# Nanobody mutations at a mixed acidic and apolar site on HapK

The target is the REDY-like protein HapK from Amnibacterium, and the binder is a nanobody. The site sets two chemical demands side by side. Leu63, Leu66, Val70 and Trp74 of the target offer apolar surface that should prefer to be covered by similar side chains. Around them sit charges: Asp64, Asp65 and Asp76 are acidic, Arg75 is basic, and a strand carrying Glu88, Thr89 and Ile90 runs along one edge. A binder has to bury the first group without leaving the second unanswered.

The target sequence: MLRAVYVRTLKEGVTDDEYIDAWMPEGTAREDYPARVTVSHSTVDERSTVTVFEFEGDPEHVLDDLGALVRPDWRDRVGALVEHTDVETIFVETVSYGSVEAPASA

The starting nanobody: QVQLQESGGGLVQPGGSLRLSCAASGSIISKYDVGWYRQPPGKQREWVATIGTRGKTQYADSVKGRFAISRDNAKNTVYLQMNDLKPEDTAVYYCNADDFTGESWGQGTQVTVSS

Predicted structure:
């Protein structure tokens, strides 16, 4: 499991939909997206966000897999919506244990 | 850390051709999404073309059919073939390498299209 992690402060008034649209390839619906993406907002500063792209992949080919997930001009488009980026990096999961409570079938 | 050096710019007449080169050192260019960008006089920098790590190419509408981006892994170099050049193509051209944790830029090469 690989995770590309971006901690960003969005400009005032930017919605999640505007932000996500900045990297989404043309003609790709979110339900067809080949990776799990989460956008989370800080509980103390709602403009502070963490975006995580989770995907299976070979660490030697991580850039191939990420390149397929975003449009080619994503940096300029995202940059227009962001005040600053504090973290930008890729992690390889080495340990996983436990579970997060999810309501079973409710 | 990858370093990039552009070359191949110059003065050319309308309808002419140029091939720009982006030579990489310090890393293997095929590990990056590589793009060409241009900054026309008095304007903001704009995206021109990208070649992905698997070789997928994409182009801005203004250059489709006239420009071609390619990669030669043996020479650690990315090229931009520019055909049917027009005065509006006049700009400083930059290459960019992006590994999704950061980006590196070359110093730029001037292309001037003038009769």
């Amino acid at each position: 499991m690989l995770r590309a992690v971006y901690v960003r402060t969005l400009k005032e008034g930017v919605t999640d939909d505007e932000y996500i649209d900045a990297w989404m390839p043309e003609g790709t619906a979110r339900e067809d997206y080949p990776a799990r993406v989460t956008v989370s907002h800080s509980t103390v500063d709602e403009r502070s966000t963490v975006t995580v792209f989770e995907f299976e992949g070979d660490p030697e080919h991580v850039l191939d897999d990420l390149g397929a997930l975003v449009r080619p001009d994503w940096r300029d488009r995202v940059g227009a919506l962001v005040e600053h980026t504090d973290v930008e990096t890729i992690f390889v999961e080495t340990v996983s244990y436990g579970s997060v409570e999810a309501p079973a079938s409710a | 850390q990858v370093q990039l050096q552009e070359s191949g710019g110059g003065l050319v007449q309308p309808g002419g051709s140029l091939r720009l080169s982006c030579a990489a050192s310090g890393s293997i260019i095929s590990k990056y999404d590589v793009g060409w960008y241009r900054q026309p006089p008095g304007k903001q920098r704009e995206w021109v073309a990208t070649i992905g790590t698997r070789g997928k190419t994409q182009y801005a509408d203004s250059v489709k059919g006239r420009f071609a981006i390619s990669r030669d892994n043996a020479k650690n170099t990315v090229y931009l073939q520019m055909n049917d050049l027009k005065p509006e193509d006049t700009a400083v051209y930059y290459c960019n390498a992006d590994d999704f944790t950061g980006e590196s830029w070359g110093q730029g090469t001037q292309v001037t299209v003038s009769s």

Binder residues are numbered sequentially along the chain shown, not by an antibody scheme. Every structure and every ranking described here was computed; nothing was measured.

In the starting model, the binder's CDR3 placed Phe100 against Leu63, Leu66, Gly67, Val70 and Trp74, with Thr101 beside Thr89 and Ile90. Asp98 and Glu103 both formed salt bridges with Arg75. From CDR2, Thr53 and Arg54 addressed Asp64, while framework Arg45 paired with Asp76.

## p.Asp33Tyr

The CDR1 mutation p.Asp33Tyr ranked higher than the starting design and became the best design so far. The original aspartate only grazed the target's Gly67. Tyrosine lay against Leu63, Asp64 and Gly67. A likely reason is that a larger, uncharged side chain suits this spot better than an acid placed near the target's own Asp64.

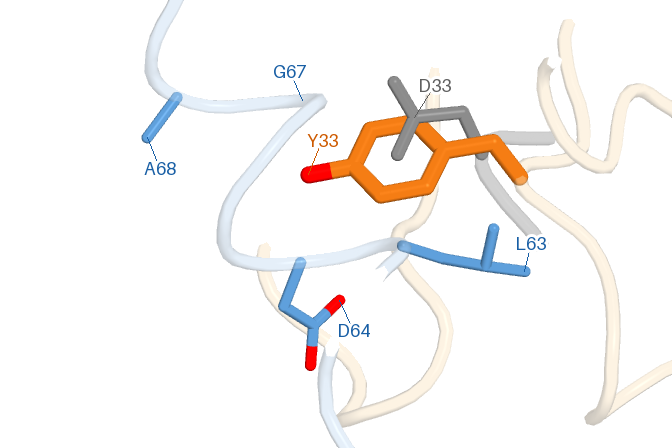
Close-up of p.Asp33Tyr, with the old side chain in gray, the new one in orange and target residues Leu63, Asp64 and Gly67 in blue. These views use one predicted model apiece and draw its polar contacts as dashes; the description keeps to bonds found in a majority of the models.

## p.Lys31Ser

Also in CDR1, p.Lys31Ser ranked level with the best design so far, which stayed unchanged. Lysine had made only marginal contact with the target's Leu63, and serine did the same. With so little interaction on either side of the change, a flat result is unsurprising.

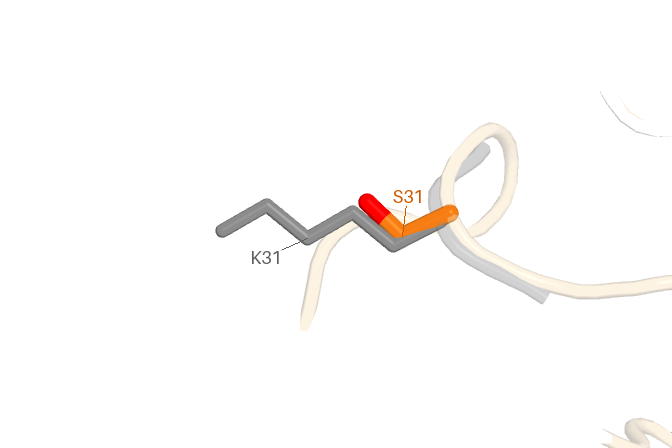
Close-up of p.Lys31Ser, where no target residue is close enough to be drawn.

## p.Lys31Thr

The variant p.Lys31Thr was likewise a tie, and it was not carried forward. Threonine, like lysine, came near Leu63 without settling against it. The side chain at this position appears to sit too far from the target for its chemistry to count for much.

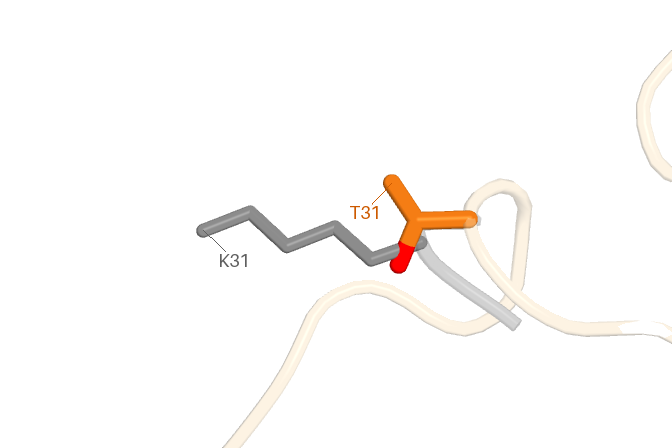
Close-up of p.Lys31Thr, where no target residue is close enough to be drawn.

## p.Tyr33Ile

Returning to the newly placed tyrosine, p.Tyr33Ile ranked higher and replaced it in the best design so far. Isoleucine kept the contacts with the target's Leu63 and Asp64 but gave up Gly67, and the binder's Arg54 no longer lay against Asp64. The contact list therefore shrank while the prediction improved. One plausible inference is that a purely apolar side chain is the better partner for Leu63.

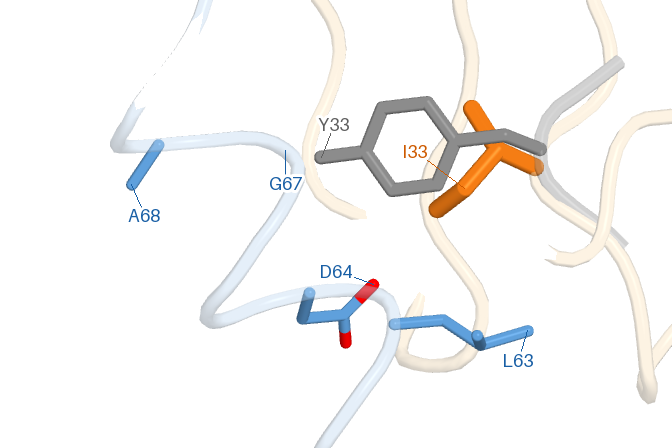
Close-up of p.Tyr33Ile, with target residues Leu63, Asp64 and Gly67 drawn.

## p.Thr53Arg

In CDR2, p.Thr53Arg ranked lower, so Thr53 was retained. Threonine touched the target's Leu63 and held Asp64 through both its backbone and its side chain. Arginine kept the Leu63 contact and the backbone hydrogen bond, but its side chain bonded to the backbone of Glu60 instead of to Asp64. Trp47 and Arg54 of the binder gained contacts with Asp73 and Asp64, respectively. The losing side of this exchange may be the compact, polar threonine's direct bond to Asp64.

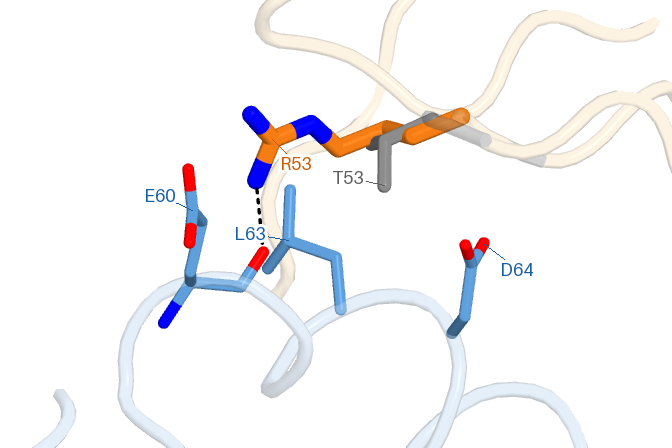
Close-up of p.Thr53Arg, with target residues Glu60, Leu63 and Asp64 drawn.

## p.Gly102Phe

The CDR3 mutation p.Gly102Phe ranked lower and was set aside. Glycine had sat at the margin of the target's Arg75 and Glu88; phenylalanine stayed marginal to Arg75 and lost Glu88. Next door, the binder's Thr101 lost its contact with Ile90. The large aromatic ring found no apolar surface of its own, and its bulk may have disturbed its neighbor.

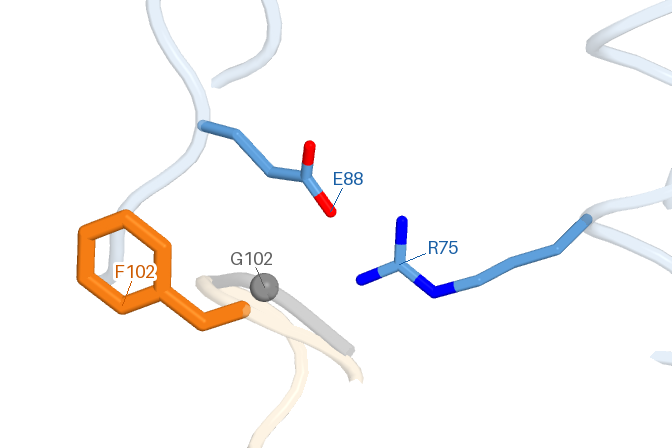
Close-up of p.Gly102Phe, with target residues Arg75 and Glu88 drawn.

## p.Gln58Phe

At the end of CDR2, p.Gln58Phe ranked far lower, and Gln58 stayed. Locally the change looked favorable: glutamine had only skimmed the target's Pro72, whereas phenylalanine rested firmly against it, and the binder's Trp47 gained Asp73. Elsewhere, however, Tyr37 lost its side-chain hydrogen bond to the backbone of Pro72, and Asp98 lost its close contact with Arg75. The larger ring probably cost more in its surroundings than it earned at Pro72.

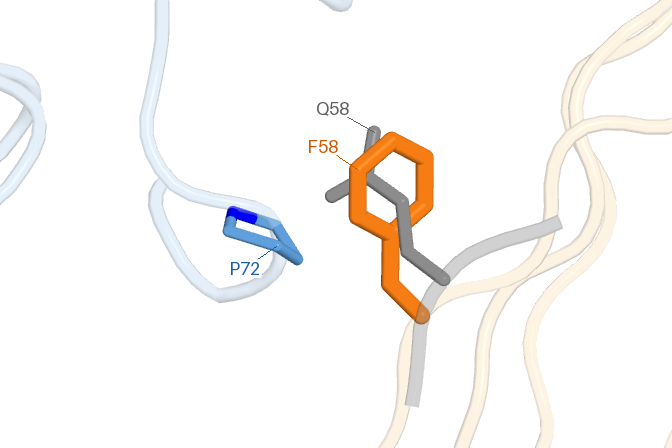
Close-up of p.Gln58Phe, with target residue Pro72 drawn.

## p.Lys31Leu

Back in CDR1, p.Lys31Leu matched the best design so far without displacing it. Leucine is apolar where lysine is charged, yet its contact with the target's Leu63 remained as slight as before. Greasy character seems to bring little when the side chain does not reach the surface.

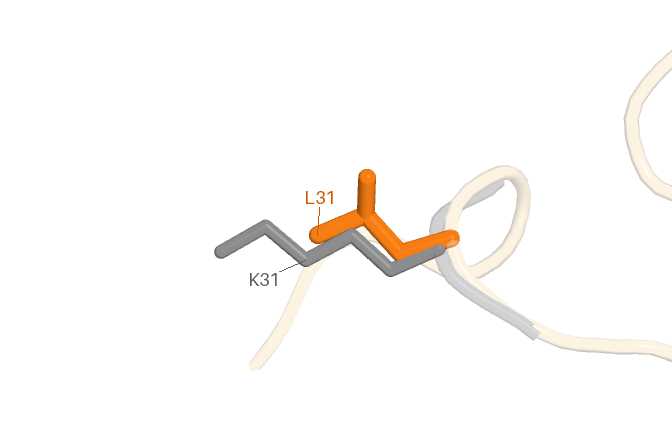
Close-up of p.Lys31Leu, where no target residue is close enough to be drawn.

## p.Gly102Ser

The variant p.Gly102Ser came out about even, and the glycine was kept. Serine remained on the fringe of the target's Arg75 and Glu88, just as glycine had. A small polar side chain seems to be tolerated here without adding anything.

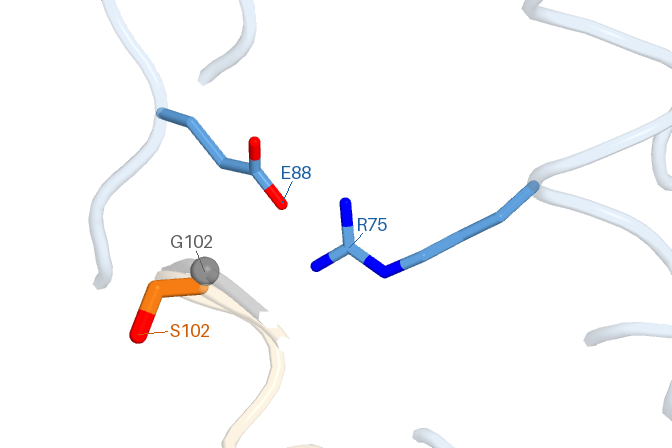
Close-up of p.Gly102Ser, with target residues Arg75 and Glu88 drawn.

## p.Phe100Tyr

In the middle of CDR3, p.Phe100Tyr ranked lower, leaving phenylalanine in place. Tyrosine preserved the backbone hydrogen bond to the target's Tyr6 and the contacts with Leu63, Leu66, Gly67 and Trp74, but lost Val70. The two side chains differ by a single hydroxyl, so the likely penalty is that polar group in largely apolar surroundings.

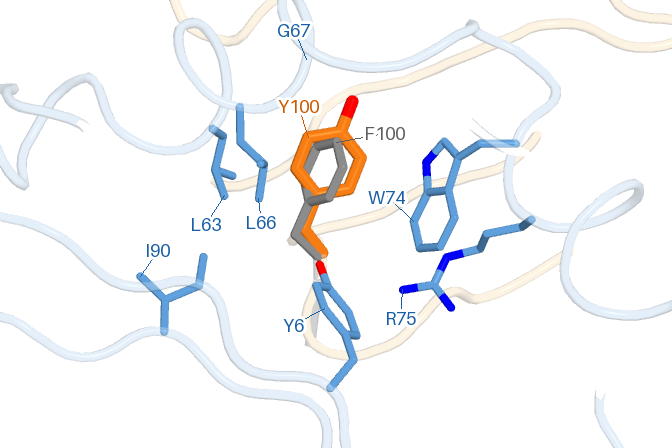
Close-up of p.Phe100Tyr, with target residues Tyr6, Leu63, Leu66, Gly67, Trp74, Arg75 and Ile90 drawn.

## p.Thr101Gln

The neighboring mutation p.Thr101Gln ranked about the same, and threonine remained. Glutamine held on to the target's Thr89 and Ile90, reached Glu88, and added a side-chain hydrogen bond to the backbone of Ile90. The binder's Gly102 also gained a backbone hydrogen bond to Glu88. Why these additions brought no predicted gain is not clear from the contacts.

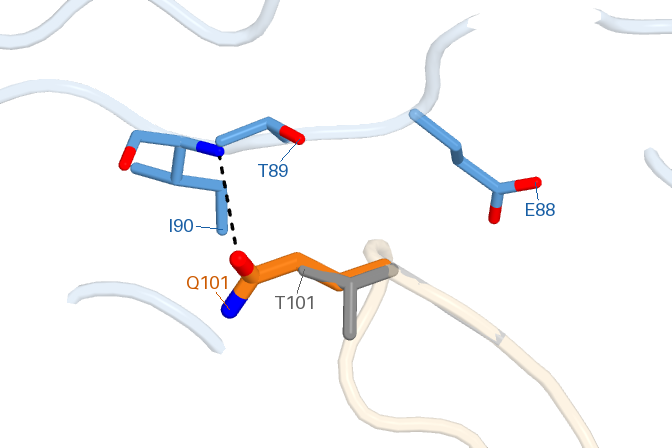
Close-up of p.Thr101Gln, with target residues Glu88, Thr89 and Ile90 drawn.

## p.Thr101Leu

At the same position, p.Thr101Leu ranked far lower and was not adopted. Leucine stayed against the target's Thr89 but lost Ile90, and the binder's Phe100 lost its backbone hydrogen bond to Tyr6. Since glutamine was tolerated here, size alone is a poor explanation; the loss of polar character may matter more.

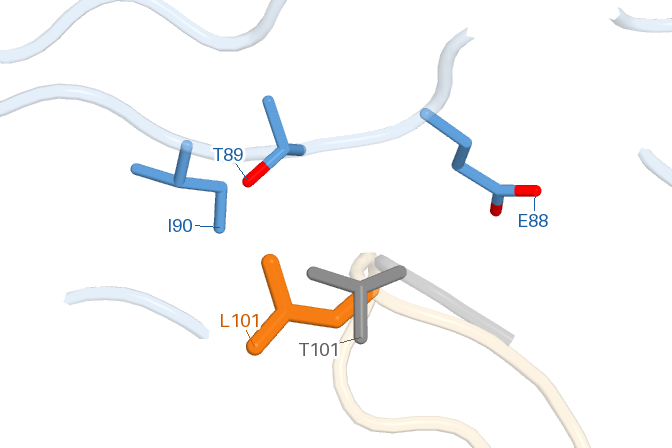
Close-up of p.Thr101Leu, with target residues Glu88, Thr89 and Ile90 drawn.

## p.Ile33Leu

In CDR1, p.Ile33Leu ranked on a par with the best design so far, which kept its isoleucine. Leucine still covered the target's Leu63 but no longer lay against Asp64. The two side chains are equal in size and both apolar, which fits the near-identical predictions.

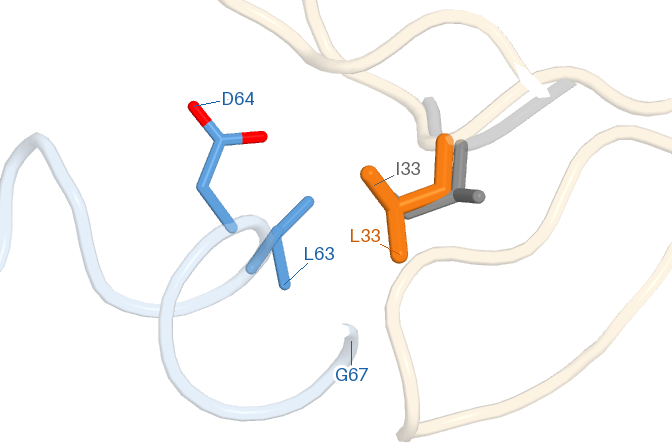
Close-up of p.Ile33Leu, with target residues Leu63, Asp64 and Gly67 drawn.

## p.Lys31Trp

The variant p.Lys31Trp made no appreciable difference, and Lys31 stayed. Even tryptophan, the largest side chain available, made only slight contact with the target's Leu63. Serine, threonine and leucine had behaved the same way, consistent with a position at the edge of the interface.

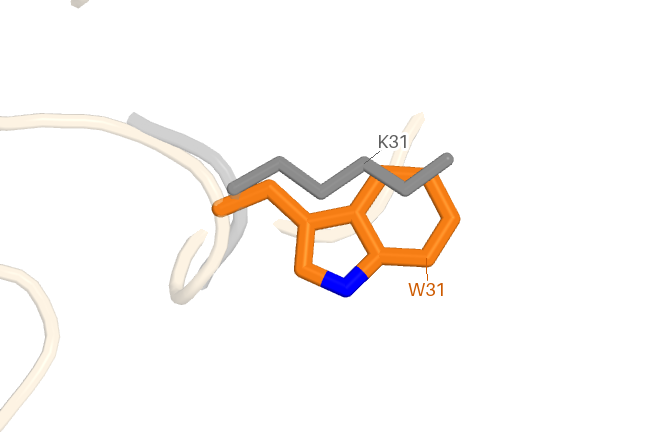
Close-up of p.Lys31Trp, where no target residue is close enough to be drawn.

## p.Phe100Leu

In CDR3, p.Phe100Leu ranked far lower, and phenylalanine was kept. The modelling did not settle on a placement it could trust for this variant, so there are no new contacts to compare with the old ones. Leucine is apolar too, but smaller and not aromatic, and it may fill the space around Leu63, Leu66 and Trp74 less well.

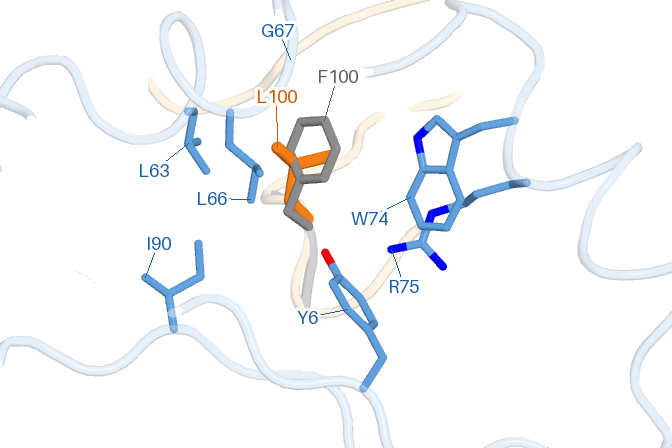
Close-up of p.Phe100Leu, with target residues Tyr6, Leu63, Leu66, Gly67, Trp74, Arg75 and Ile90 drawn.

## p.Glu103Asp

Further along CDR3, p.Glu103Asp ranked higher and entered the best design so far. Both side chains are acidic, and both lay against the target's Arg75 and formed a salt bridge with it. The charge pairing was thus preserved, but the contacts do not show why the shorter acid should be favored.

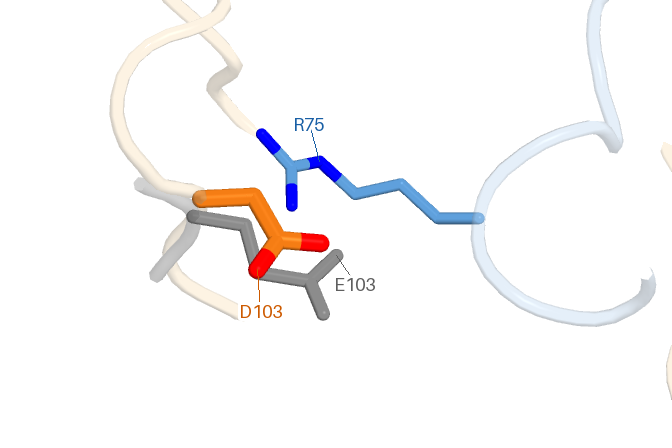
Close-up of p.Glu103Asp, with target residue Arg75 drawn.

## p.Phe100Val

The mutation p.Phe100Val ranked far lower, so Phe100 remained. Valine touched the target's Leu63, Leu66 and Ile90, but contacts with Gly67, Val70 and Trp74 disappeared along with the backbone hydrogen bond to Tyr6. The binder's Thr101 also came away from Thr89 and Ile90. Valine is probably too small to cover this apolar surface.

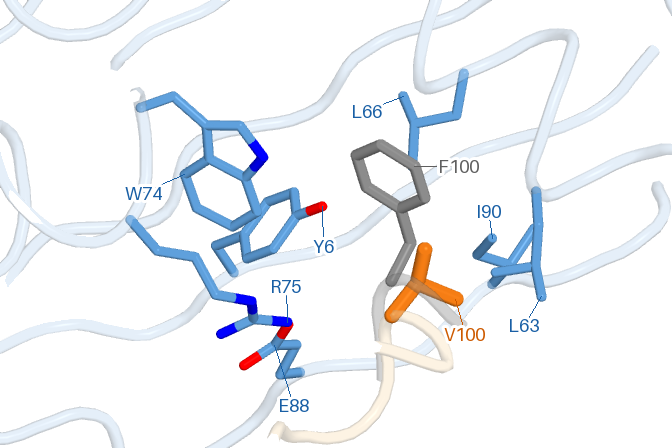
Close-up of p.Phe100Val, with target residues Tyr6, Leu63, Leu66, Trp74, Arg75, Glu88 and Ile90 drawn.

## p.Gly52Tyr

In CDR2, p.Gly52Tyr ranked higher and was carried forward into the best design so far. Glycine had only brushed the target's Asp64; tyrosine lay against both Asp64 and Gly67. The binder's Asp98 lost some close contact with Arg75. The gain plausibly comes from the added surface of a large side chain where there had been none.

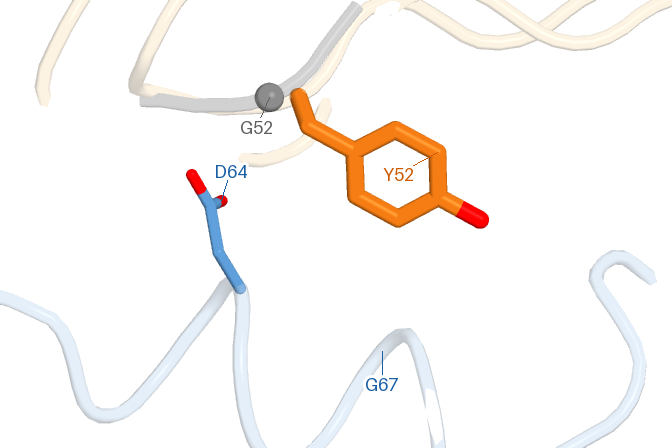
Close-up of p.Gly52Tyr, with target residues Asp64 and Gly67 drawn.

## p.Phe100Ile

At the CDR3 phenylalanine, p.Phe100Ile ranked lower and was not kept. Isoleucine touched only the target's Ile90, losing the other side-chain contacts and the backbone hydrogen bond to Tyr6. Asp99 of the binder left Leu63, and Thr101 left Thr89 and Ile90, while Asp98 regained its contact with Arg75. Again, a smaller, non-aromatic side chain appears to be a poor substitute.

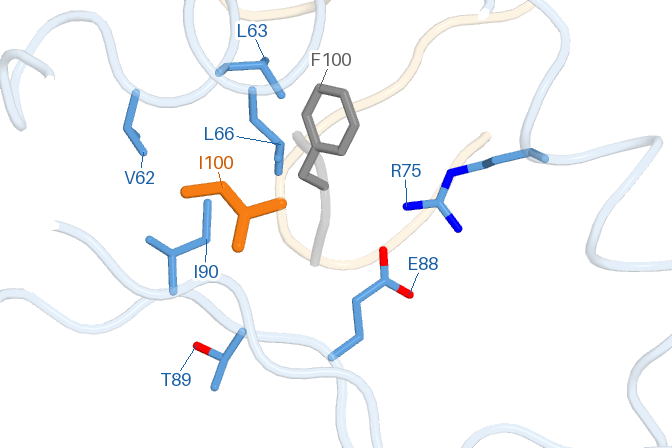
Close-up of p.Phe100Ile, with target residues Val62, Leu63, Leu66, Arg75, Glu88, Thr89 and Ile90 drawn.

## The final design

The overall best was the variant carrying p.Asp33Ile + p.Gly52Tyr + p.Glu103Asp relative to the start. It ranked far higher than the starting design, and its interface was modelled with confidence.

The final nanobody: QVQLQESGGGLVQPGGSLRLSCAASGSIISKYIVGWYRQPPGKQREWVATIYTRGKTQYADSVKGRFAISRDNAKNTVYLQMNDLKPEDTAVYYCNADDFTGDSWGQGTQVTVSS

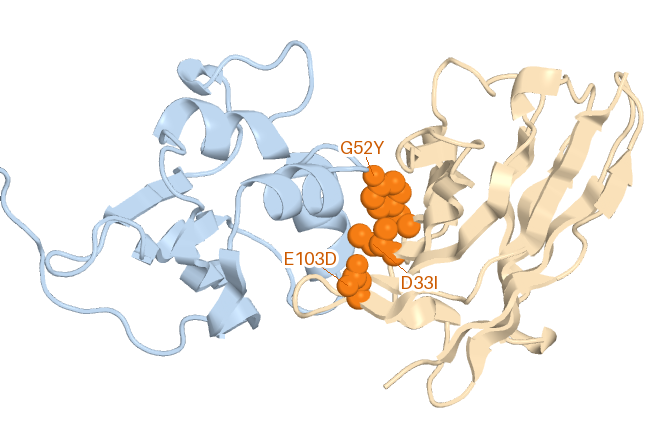
The whole final complex, with the target in pale blue, the binder in pale orange and the side chains that differ from the start as orange spheres.

## What this target wants from a binder

The predictions favor an aromatic, fully apolar side chain at binder position 100, facing the target's Leu63, Leu66, Gly67, Val70 and Trp74. Phenylalanine outranked tyrosine, leucine, valine and isoleucine there, so both an added hydroxyl and a smaller side chain are best avoided. Position 33 favors an uncharged side chain against Leu63: tyrosine improved on aspartate, isoleucine improved on tyrosine, and leucine was equivalent to isoleucine.

Around that core, the polar contacts deserve protection. Threonine at position 53 answers Asp64 better than arginine did. At position 101, threonine and glutamine were predicted to be equivalent, whereas leucine was strongly disfavored. An acid at position 103 pairs with Arg75, with aspartate preferred over glutamate for reasons the contacts leave open. Tyrosine at position 52 adds useful cover over Asp64 and Gly67, though only glycine was compared with it.

Bulk is not welcome everywhere. Phenylalanine was disfavored at positions 58 and 102, while serine at 102 was neutral. Position 31 was indifferent to everything tried, so it offers little leverage. Arg45 with Asp76, and Arg54 with Asp64 and Asp65, complete the modelled charge pairing; neither arginine was varied, so their importance remains an expectation from charge alone.